Interviewer: What surface of the target does the binder cover?

Designer: A largely helical face toward the C-terminal end of a HEAT repeat domain-containing protein from Microcystis. It mixes nonpolar patches with charged and polar side chains.

Interviewer: The target sequence, possibly one domain of the protein, is: MPYLASCLSDTNPDIRIITAESIGKIGSEKAISYLIQSLQDTEVKVRVTATIALGEIGLEDVIPYLVNVCSDEDDSVRFSAVDALGKIGSRYAVN

The starting design, an 87-residue minibinder, is: MISKEARKAAVKKIIKMDEKEVEKYVDEVMEKAENQPYSEFIIIIGDLQLIVASAKKKNPEKADLYKRNQKRIQKWFIKVYEKRKKQ

Modelled complex:
Amino acid sequence: MPYLASCLSDTNPDIRIITAESIGKIGSEKAISYLIQSLQDTEVKVRVTATIALGEIGLEDVIPYLVNVCSDEDDSVRFSAVDALGKIGSRYAVN
Amino acid sequence: MISKEARKAAVKKIIKMDEKEVEKYVDEVMEKAENQPYSEFIIIIGDLQLIVASAKKKNPEKADLYKRNQKRIQKWFIKVYEKRKKQ
Repeated sequence: MPYLASCLSDTNPDIRIITAESIGKIGSEKAISYLIQSLQDTEVKVRVTATIALGEIGLEDVIPYLVNVCSDEDDSVRFSAVDALGKIGSRYAVN
Repeated sequence: MISKEARKAAVKKIIKMDEKEVEKYVDEVMEKAENQPYSEFIIIIGDLQLIVASAKKKNPEKADLYKRNQKRIQKWFIKVYEKRKKQ
């Protein structure tokens, strides 16, 4: 995990994107803190990827961060955050 | 999640509001959301943040007003969210 997480700081945004995807695929709770850092990335696609990944992990603890992402300056990031919240909310609404 | 049409209408409405009207609108939405089931509570507040952020982008002249309300919403949400988790 630490080696993969260090790639989130790579100067190449394509590397940061695929790293965020890979971390999301692993789905561990440790991945959450790294993906939260990616929510501040200057590159829109990195922020979108991190948002989607957090929604896929689906842990309740990410909800406040995703609510904050709904305030992003970019439309795609904002909509991704609302979609991720909807996915997480559906899991908890079943009961 | 509200429809795209309803969201656009809300943004058009909020950008015409003065400071007190924006704060009242935000307070009313937060109050309604607090009375909803957990999943609806989360979605309503996500939509509210999205609407306020869209208003900030469309009316940057009042950016500070919208920023202040984004912070108010986030602080309030965390407090209520933490309370509901303990239940």

Designer: All structures and outcomes here are computed, with a model's rating of each interface standing in for measured binding. Each round changes the best design so far, the parent.

Interviewer: Round one makes Met1Glu and Tyr81His in the binder. Is binding lost?

Designer: Met1, in a loop, lies against target Val82 and Asp83. Tyr81, on the fourth helix, covers target Glu60, Ile63 and Pro64 and hydrogen-bonds to Glu60's backbone. Yes, predicted binding declines, so the parent stays. The variant has no reliable placement. Histidine may cover too little, or glutamate may be repelled by target Asp83.

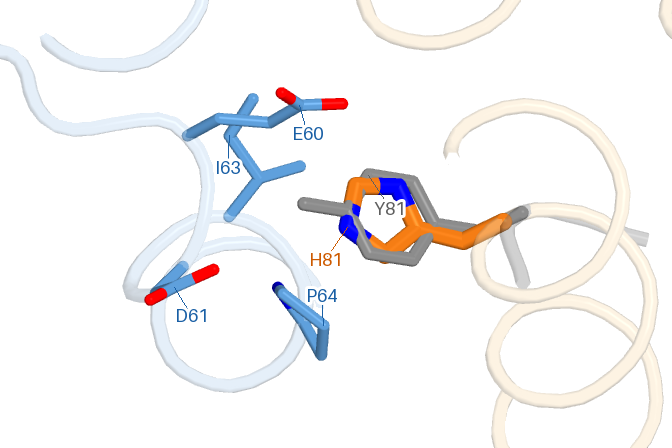
Tyr81His near target Glu60, Ile63 and Pro64, with the old side chain gray, the new one orange and target residues blue. Each close-up shows one of several predicted models, with close polar atoms joined by dashes; the text counts only contacts that most of the models share.

Interviewer: Characterise the outcome of Tyr38Thr with Tyr81Trp.

Designer: Tyr38, on the third helix, touches target Tyr92 and hydrogen-bonds to Glu60, which Tyr81 also engages. Predicted binding improves, and this becomes the parent. Thr38 keeps only Tyr92, while Trp81 trades tyrosine's hydrogen bond for a span across target Glu60, Ile63, Pro64 and Tyr92. Binder Gln74 gains a hydrogen bond to target Asn68's backbone. Perhaps the smaller threonine makes room for the broader ring.

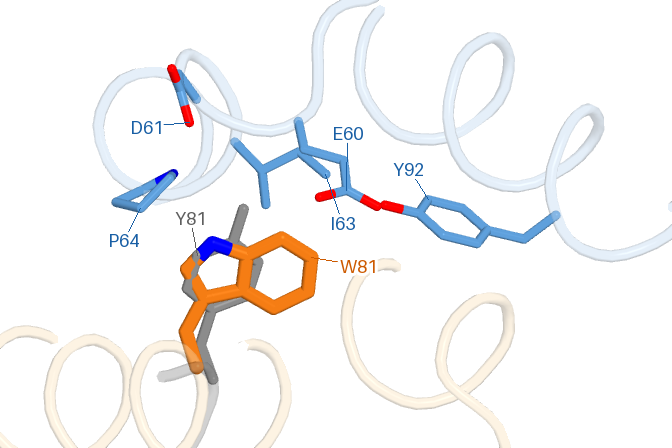
Tyr81Trp beside target Glu60, Ile63, Pro64 and Tyr92.

Interviewer: Tell me whether Leu50Trp with Trp81Leu affects binding.

Designer: Leu50, on the third helix, rests on target Arg78, Phe79 and Val82, and Trp81 spans the patch just described. It seems to: modelled binding weakens sharply, and both are dropped. No dependable pose emerges. Tryptophan could crowd one site while leucine underfills the other.

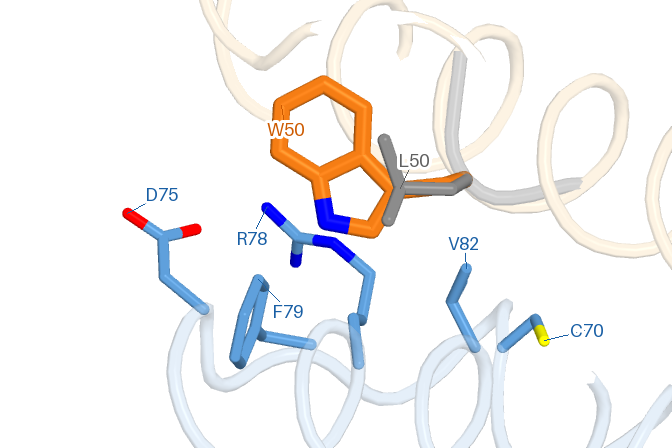
Leu50Trp near target Arg78, Phe79 and Val82.

Interviewer: Would Ile45Val with Phe77Tyr tighten or loosen the grip?

Designer: Ile45, on the third helix, grazes target Val67. Phe77, on the fourth, sits on target Ile63, Pro64 and Val67. They are predicted to loosen it greatly, so the parent stands. The pose is uncertain, but burying a hydroxyl on that nonpolar patch could be costly, as could shortening its neighbour.

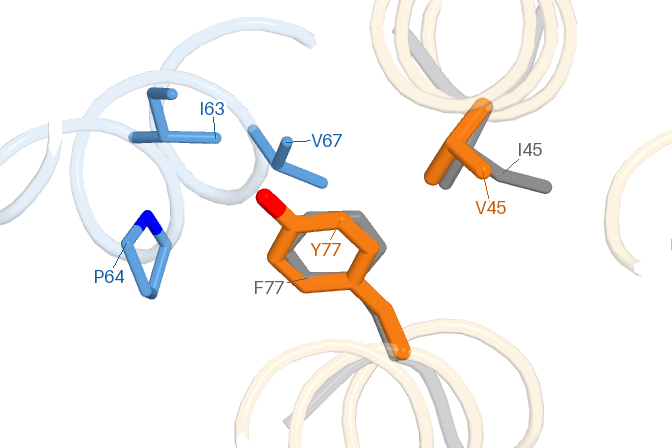
Phe77Tyr and Ile45Val by target Ile63, Pro64 and Val67.

Interviewer: Would a variant with Met1Phe, Arg7Ile and Trp81Leu outcompete the parent?

Designer: Met1 touches target Val82, Arg7 on the first helix brushes target Phe79, and Trp81 covers the patch around target Pro64. No, it is expected to lose heavily and is discarded. It has no trustworthy placement. Trp81Leu is shared with round three, which makes it a suspect, though it is never tested alone.

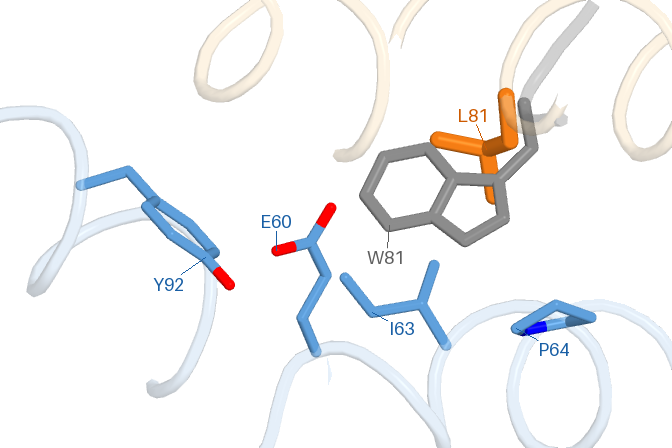
Trp81Leu near target Glu60, Ile63, Pro64 and Tyr92.

Interviewer: Is binding lost with Met30Leu, Trp81Phe and Lys85Arg?

Designer: Met30, on the second helix, makes no lasting target contact. Trp81 reaches target Tyr92, and Lys85, a turn further along, forms a salt bridge with target Asp61. Yes, computed binding falls steeply, and none is kept. The model cannot settle on a pose. Phenylalanine may lack tryptophan's reach, but the other changes could contribute.

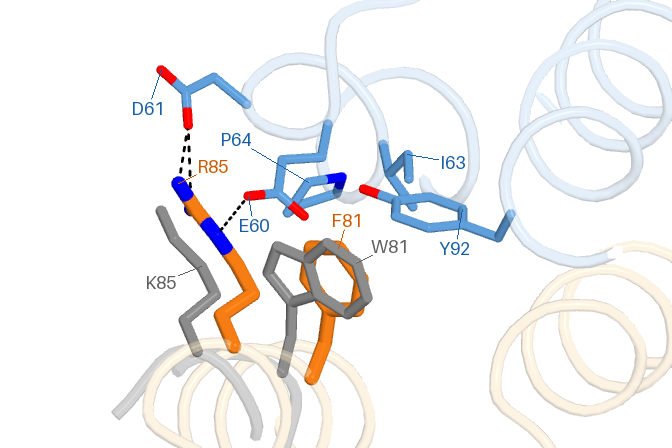
Trp81Phe and Lys85Arg near target Glu60, Asp61, Pro64 and Tyr92.

Interviewer: Characterise the outcome of Arg7His with Gly46Glu.

Designer: Arg7 skims target Phe79. Gly46, on the third helix, just meets target Cys70, Val82 and Leu85. Predicted binding is severely impaired, leaving the parent in place. There is no firm pose to inspect, but glutamate would push bulk and charge into a tight, nonpolar spot.

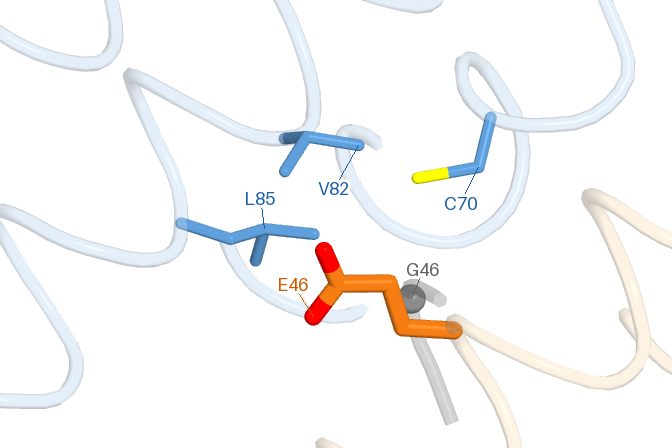
Gly46Glu facing target Cys70, Val82 and Leu85.

Interviewer: Do Phe77Met, Ile78Thr and Trp81Ala affect binding?

Designer: All three sit on the fourth helix. Phe77 and Trp81 share target Ile63 and Pro64, and Ile78 lightly touches that proline. They seem to: modelled binding weakens drastically, and the set is rejected. The placement is unreliable. Removing both rings probably strips away much of this helix's nonpolar contact.

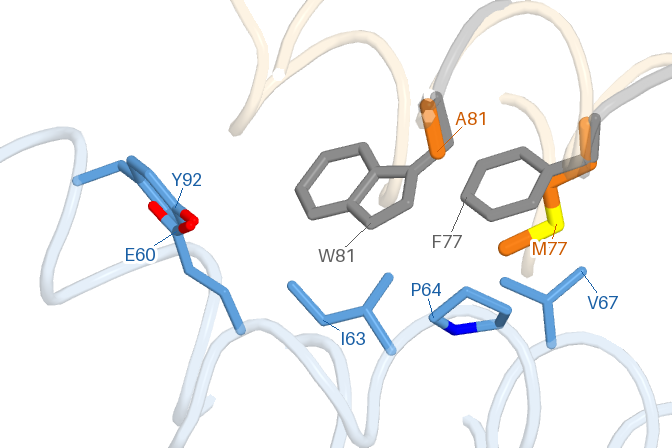
Phe77Met and Trp81Ala overlaid on the parent's pose, near target Ile63, Pro64, Val67 and Tyr92.

Interviewer: Would Thr38Phe with Gln49Ile tighten or loosen the grip?

Designer: Thr38 contacts target Tyr92. Gln49, on the third helix, lies against target Cys70 and hydrogen-bonds to Ser71. The prediction is a much looser grip, so neither carries forward. No clear pose results. Isoleucine cannot make that hydrogen bond, and a ring at 38 might now compete for space with binder Trp81.

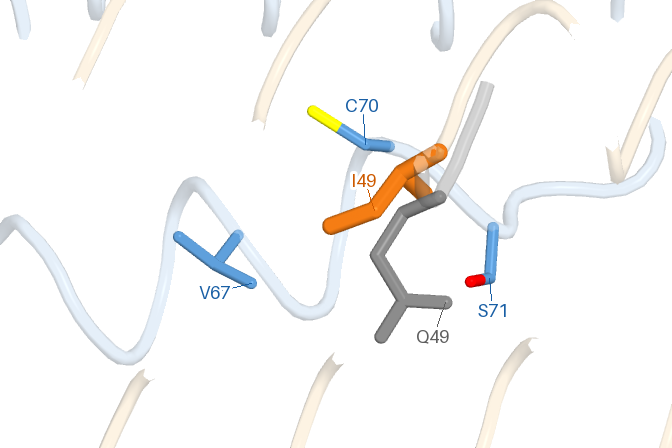
Gln49Ile near target Val67, Cys70 and Ser71.

Interviewer: Would Leu50Lys with Gln74Ile outcompete the parent?

Designer: Leu50 meets target Arg78, Phe79 and Val82. Gln74, on the fourth helix, hydrogen-bonds to the backbone of target Pro64 and Asn68. No, it is predicted to lose by a wide margin, and the parent remains. The pose is unresolved. Lysine would put positive charge beside target Arg78, and isoleucine would forfeit those hydrogen bonds, so either could be responsible.

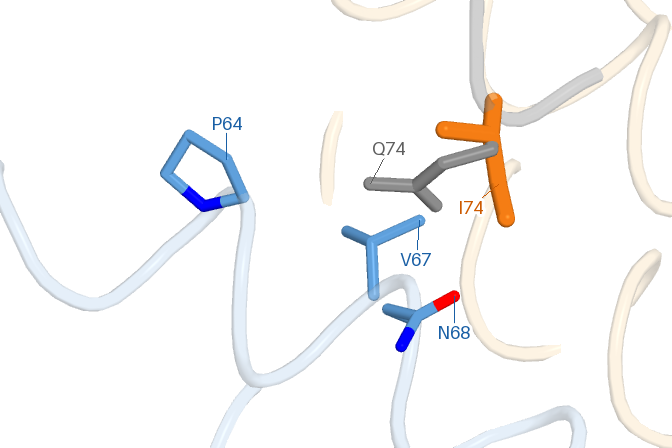
Gln74Ile overlaid on the parent's pose, beside target Pro64, Val67 and Asn68.

Interviewer: Is binding lost with Gly46Arg and Phe77Ile?

Designer: Gly46 sits close to target Cys70, Val82 and Leu85, while Phe77 covers target Ile63, Pro64 and Val67. Yes, predicted binding declines steeply, and both are dropped. Arg46 presses against glycine's neighbours, and Ile77 loses Ile63. Binder Ser39 and Ile43 leave target Gly89 and Gly86, binder Ile45 settles onto target Val67, and binder Gln49 switches its hydrogen bond from target Ser71 to Asn68. Arginine may be levering the third helix out of position.

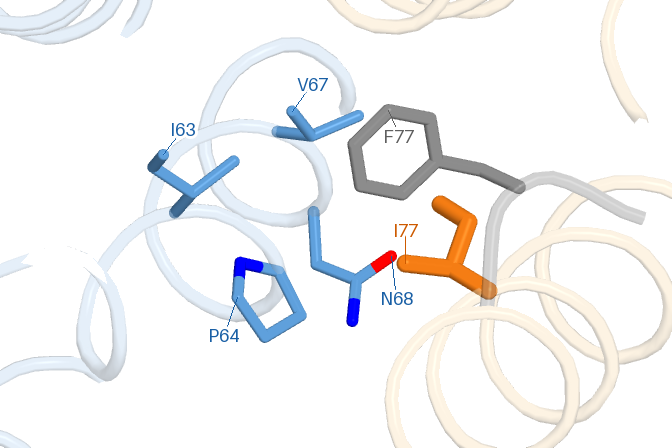
Phe77Ile near target Ile63, Pro64 and Val67.

Interviewer: Characterise the outcome of Ser39Tyr, Ile43Met and Gly46Ala.

Designer: Along the third helix, Ser39 touches target Gly89, Ile43 touches target Gly86, and Gly46 faces the spot by target Leu85. Computed binding improves, giving a new parent. Tyr39 keeps Gly89, Met43 adds Leu85, and Ala46 makes the same light contacts as glycine, though binder Leu50 loses target Val82. The target's glycines probably leave room for larger side chains, and alanine may steady the helix. The credit cannot be divided.

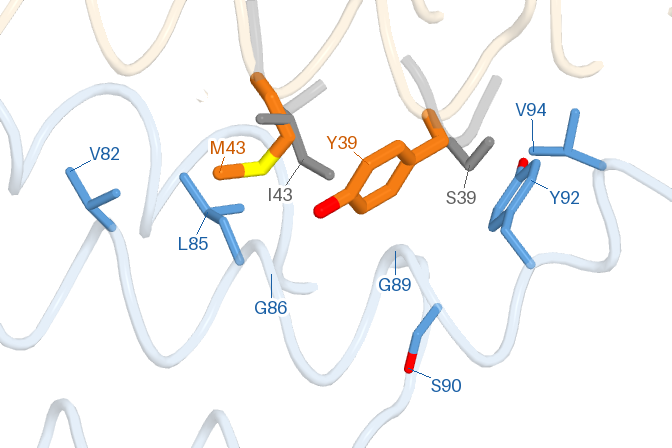
Ser39Tyr and Ile43Met near target Leu85, Gly86, Gly89 and Tyr92.

Interviewer: Tell me whether Ala46Ser with Ala53Arg affects binding.

Designer: Ala46 grazes target Cys70, Val82 and Leu85. Ala53, two turns along, nestles against target Ser71 and Arg78. It seems to: predicted binding weakens greatly, so both alanines stay. The model finds no convincing pose. Serine brings a hydroxyl to a nonpolar spot, and arginine could crowd or repel target Arg78.

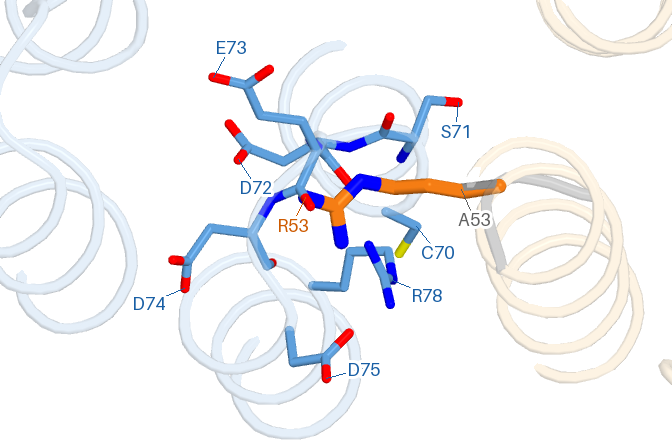
Ala53Arg overlaid on the parent's pose, near target Ser71, Asp75 and Arg78.

Interviewer: Would Met1Leu with Ile45Leu tighten or loosen the grip?

Designer: Met1 rests on target Val82, and Ile45 only brushes target Val67. They are expected to loosen it severely and are set aside. There is no secure placement, and the parent's contacts don't explain such a drop from conservative changes.

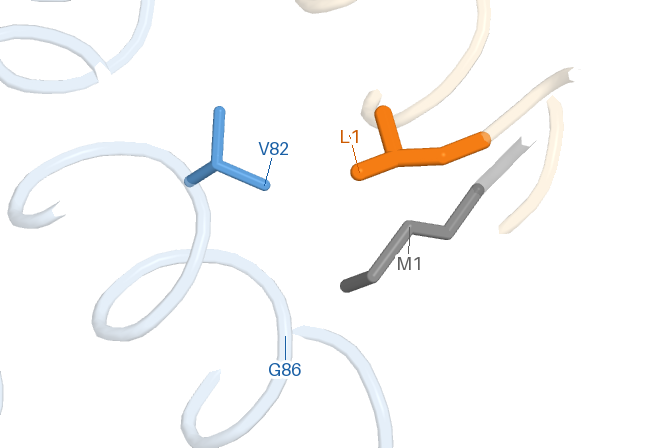
Met1Leu near target Val82 and Gly86.

Interviewer: Would Gln36Lys with Asp47Tyr outcompete the parent?

Designer: Gln36, in a loop, has no persistent target contact. Asp47, on the third helix, just reaches target Val82. Yes, by prediction it would, and it becomes the parent. Lys36 still makes no regular contact, while Tyr47 lies against Val82 and binder Met1 lets go of it. A ring plausibly suits valine better than a carboxylate does, although lysine's charge might also help against this acidic target.

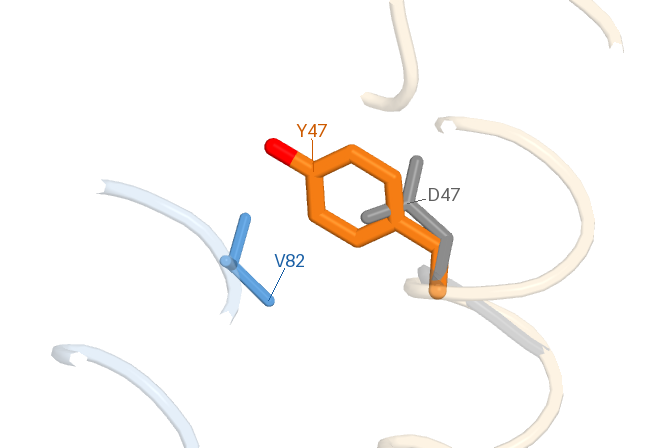
Asp47Tyr beside target Val82.

Interviewer: Is binding lost with Arg7Tyr and Lys85Arg?

Designer: Arg7 now lies against target Phe79, and Lys85 pairs with target Asp61. Yes, modelled binding declines, and the parent is kept. Tyr7 still meets Phe79, and Arg85 forms salt bridges with both Glu60 and Asp61. These contacts don't account for the decline, but they show that an added salt bridge need not mean a better prediction.

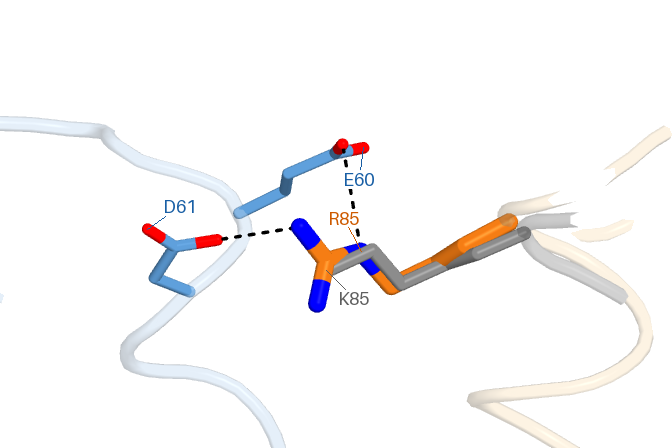
Lys85Arg beside target Glu60 and Asp61.

Interviewer: Characterise the outcome of Leu50Thr, Asp64Lys and Lys85Arg.

Designer: Leu50 contacts target Arg78 and Phe79. On the fourth helix, Asp64 has no consistent target contact, and Lys85 pairs with target Asp61. Predicted binding is greatly impaired, and none is retained. The pose is undetermined. Threonine may be too short and polar to replace leucine, though Lys85Arg also appears only in variants that fare worse.

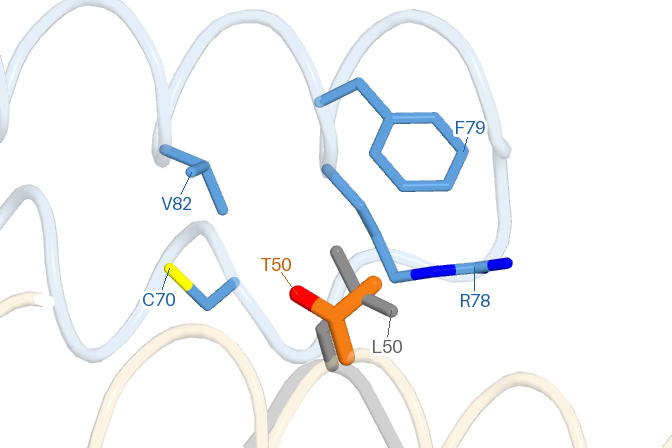
Leu50Thr near target Arg78, Phe79 and Val82.

Interviewer: Which design is best overall?

Designer: The one from round fifteen, carrying Gln36Lys, Tyr38Thr, Ser39Tyr, Ile43Met, Gly46Ala, Asp47Tyr and Tyr81Trp. It is predicted to bind far better than the start, with a confidently modelled interface.

Its sequence is: MISKEARKAAVKKIIKMDEKEVEKYVDEVMEKAENKPTYEFIMIIAYLQLIVASAKKKNPEKADLYKRNQKRIQKWFIKVWEKRKKQ

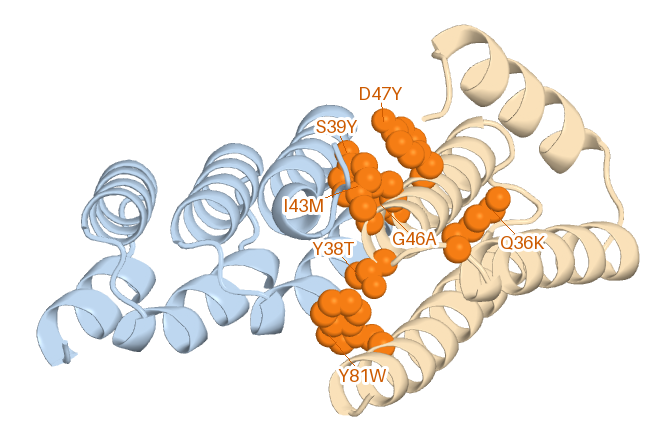
The final complex, with the target pale blue, the binder pale orange and side chains that differ from the start as orange spheres.

Interviewer: What does this target want from a binder?

Designer: The predictions favor broad nonpolar coverage from two helices. On the fourth, Phe77 and Trp81 cover target Ile63 and Pro64, extending to Val67 and Tyr92 respectively. On the third, Ile42 meets target Ile63, Leu85 and Tyr92. Tyr39 and Met43 lie over the target's glycines, Tyr47 covers target Val82, and Leu50 meets target Arg78 and Phe79. Small residues suit binder positions 38, 46 and 53.

Polar contacts complete the fit: binder Gln74 bonds to the target backbone, Gln49 sits by target Ser71, and binder Lys57 and Lys85 pair with target Asp75 and Asp61.

The predictions argue against shrinking Trp81, replacing Phe77 or Leu50, putting polar or bulky groups at binder position 46, and adding positive charge beside target Arg78. Every round combines changes, so these preferences are inferred from patterns rather than established for single residues.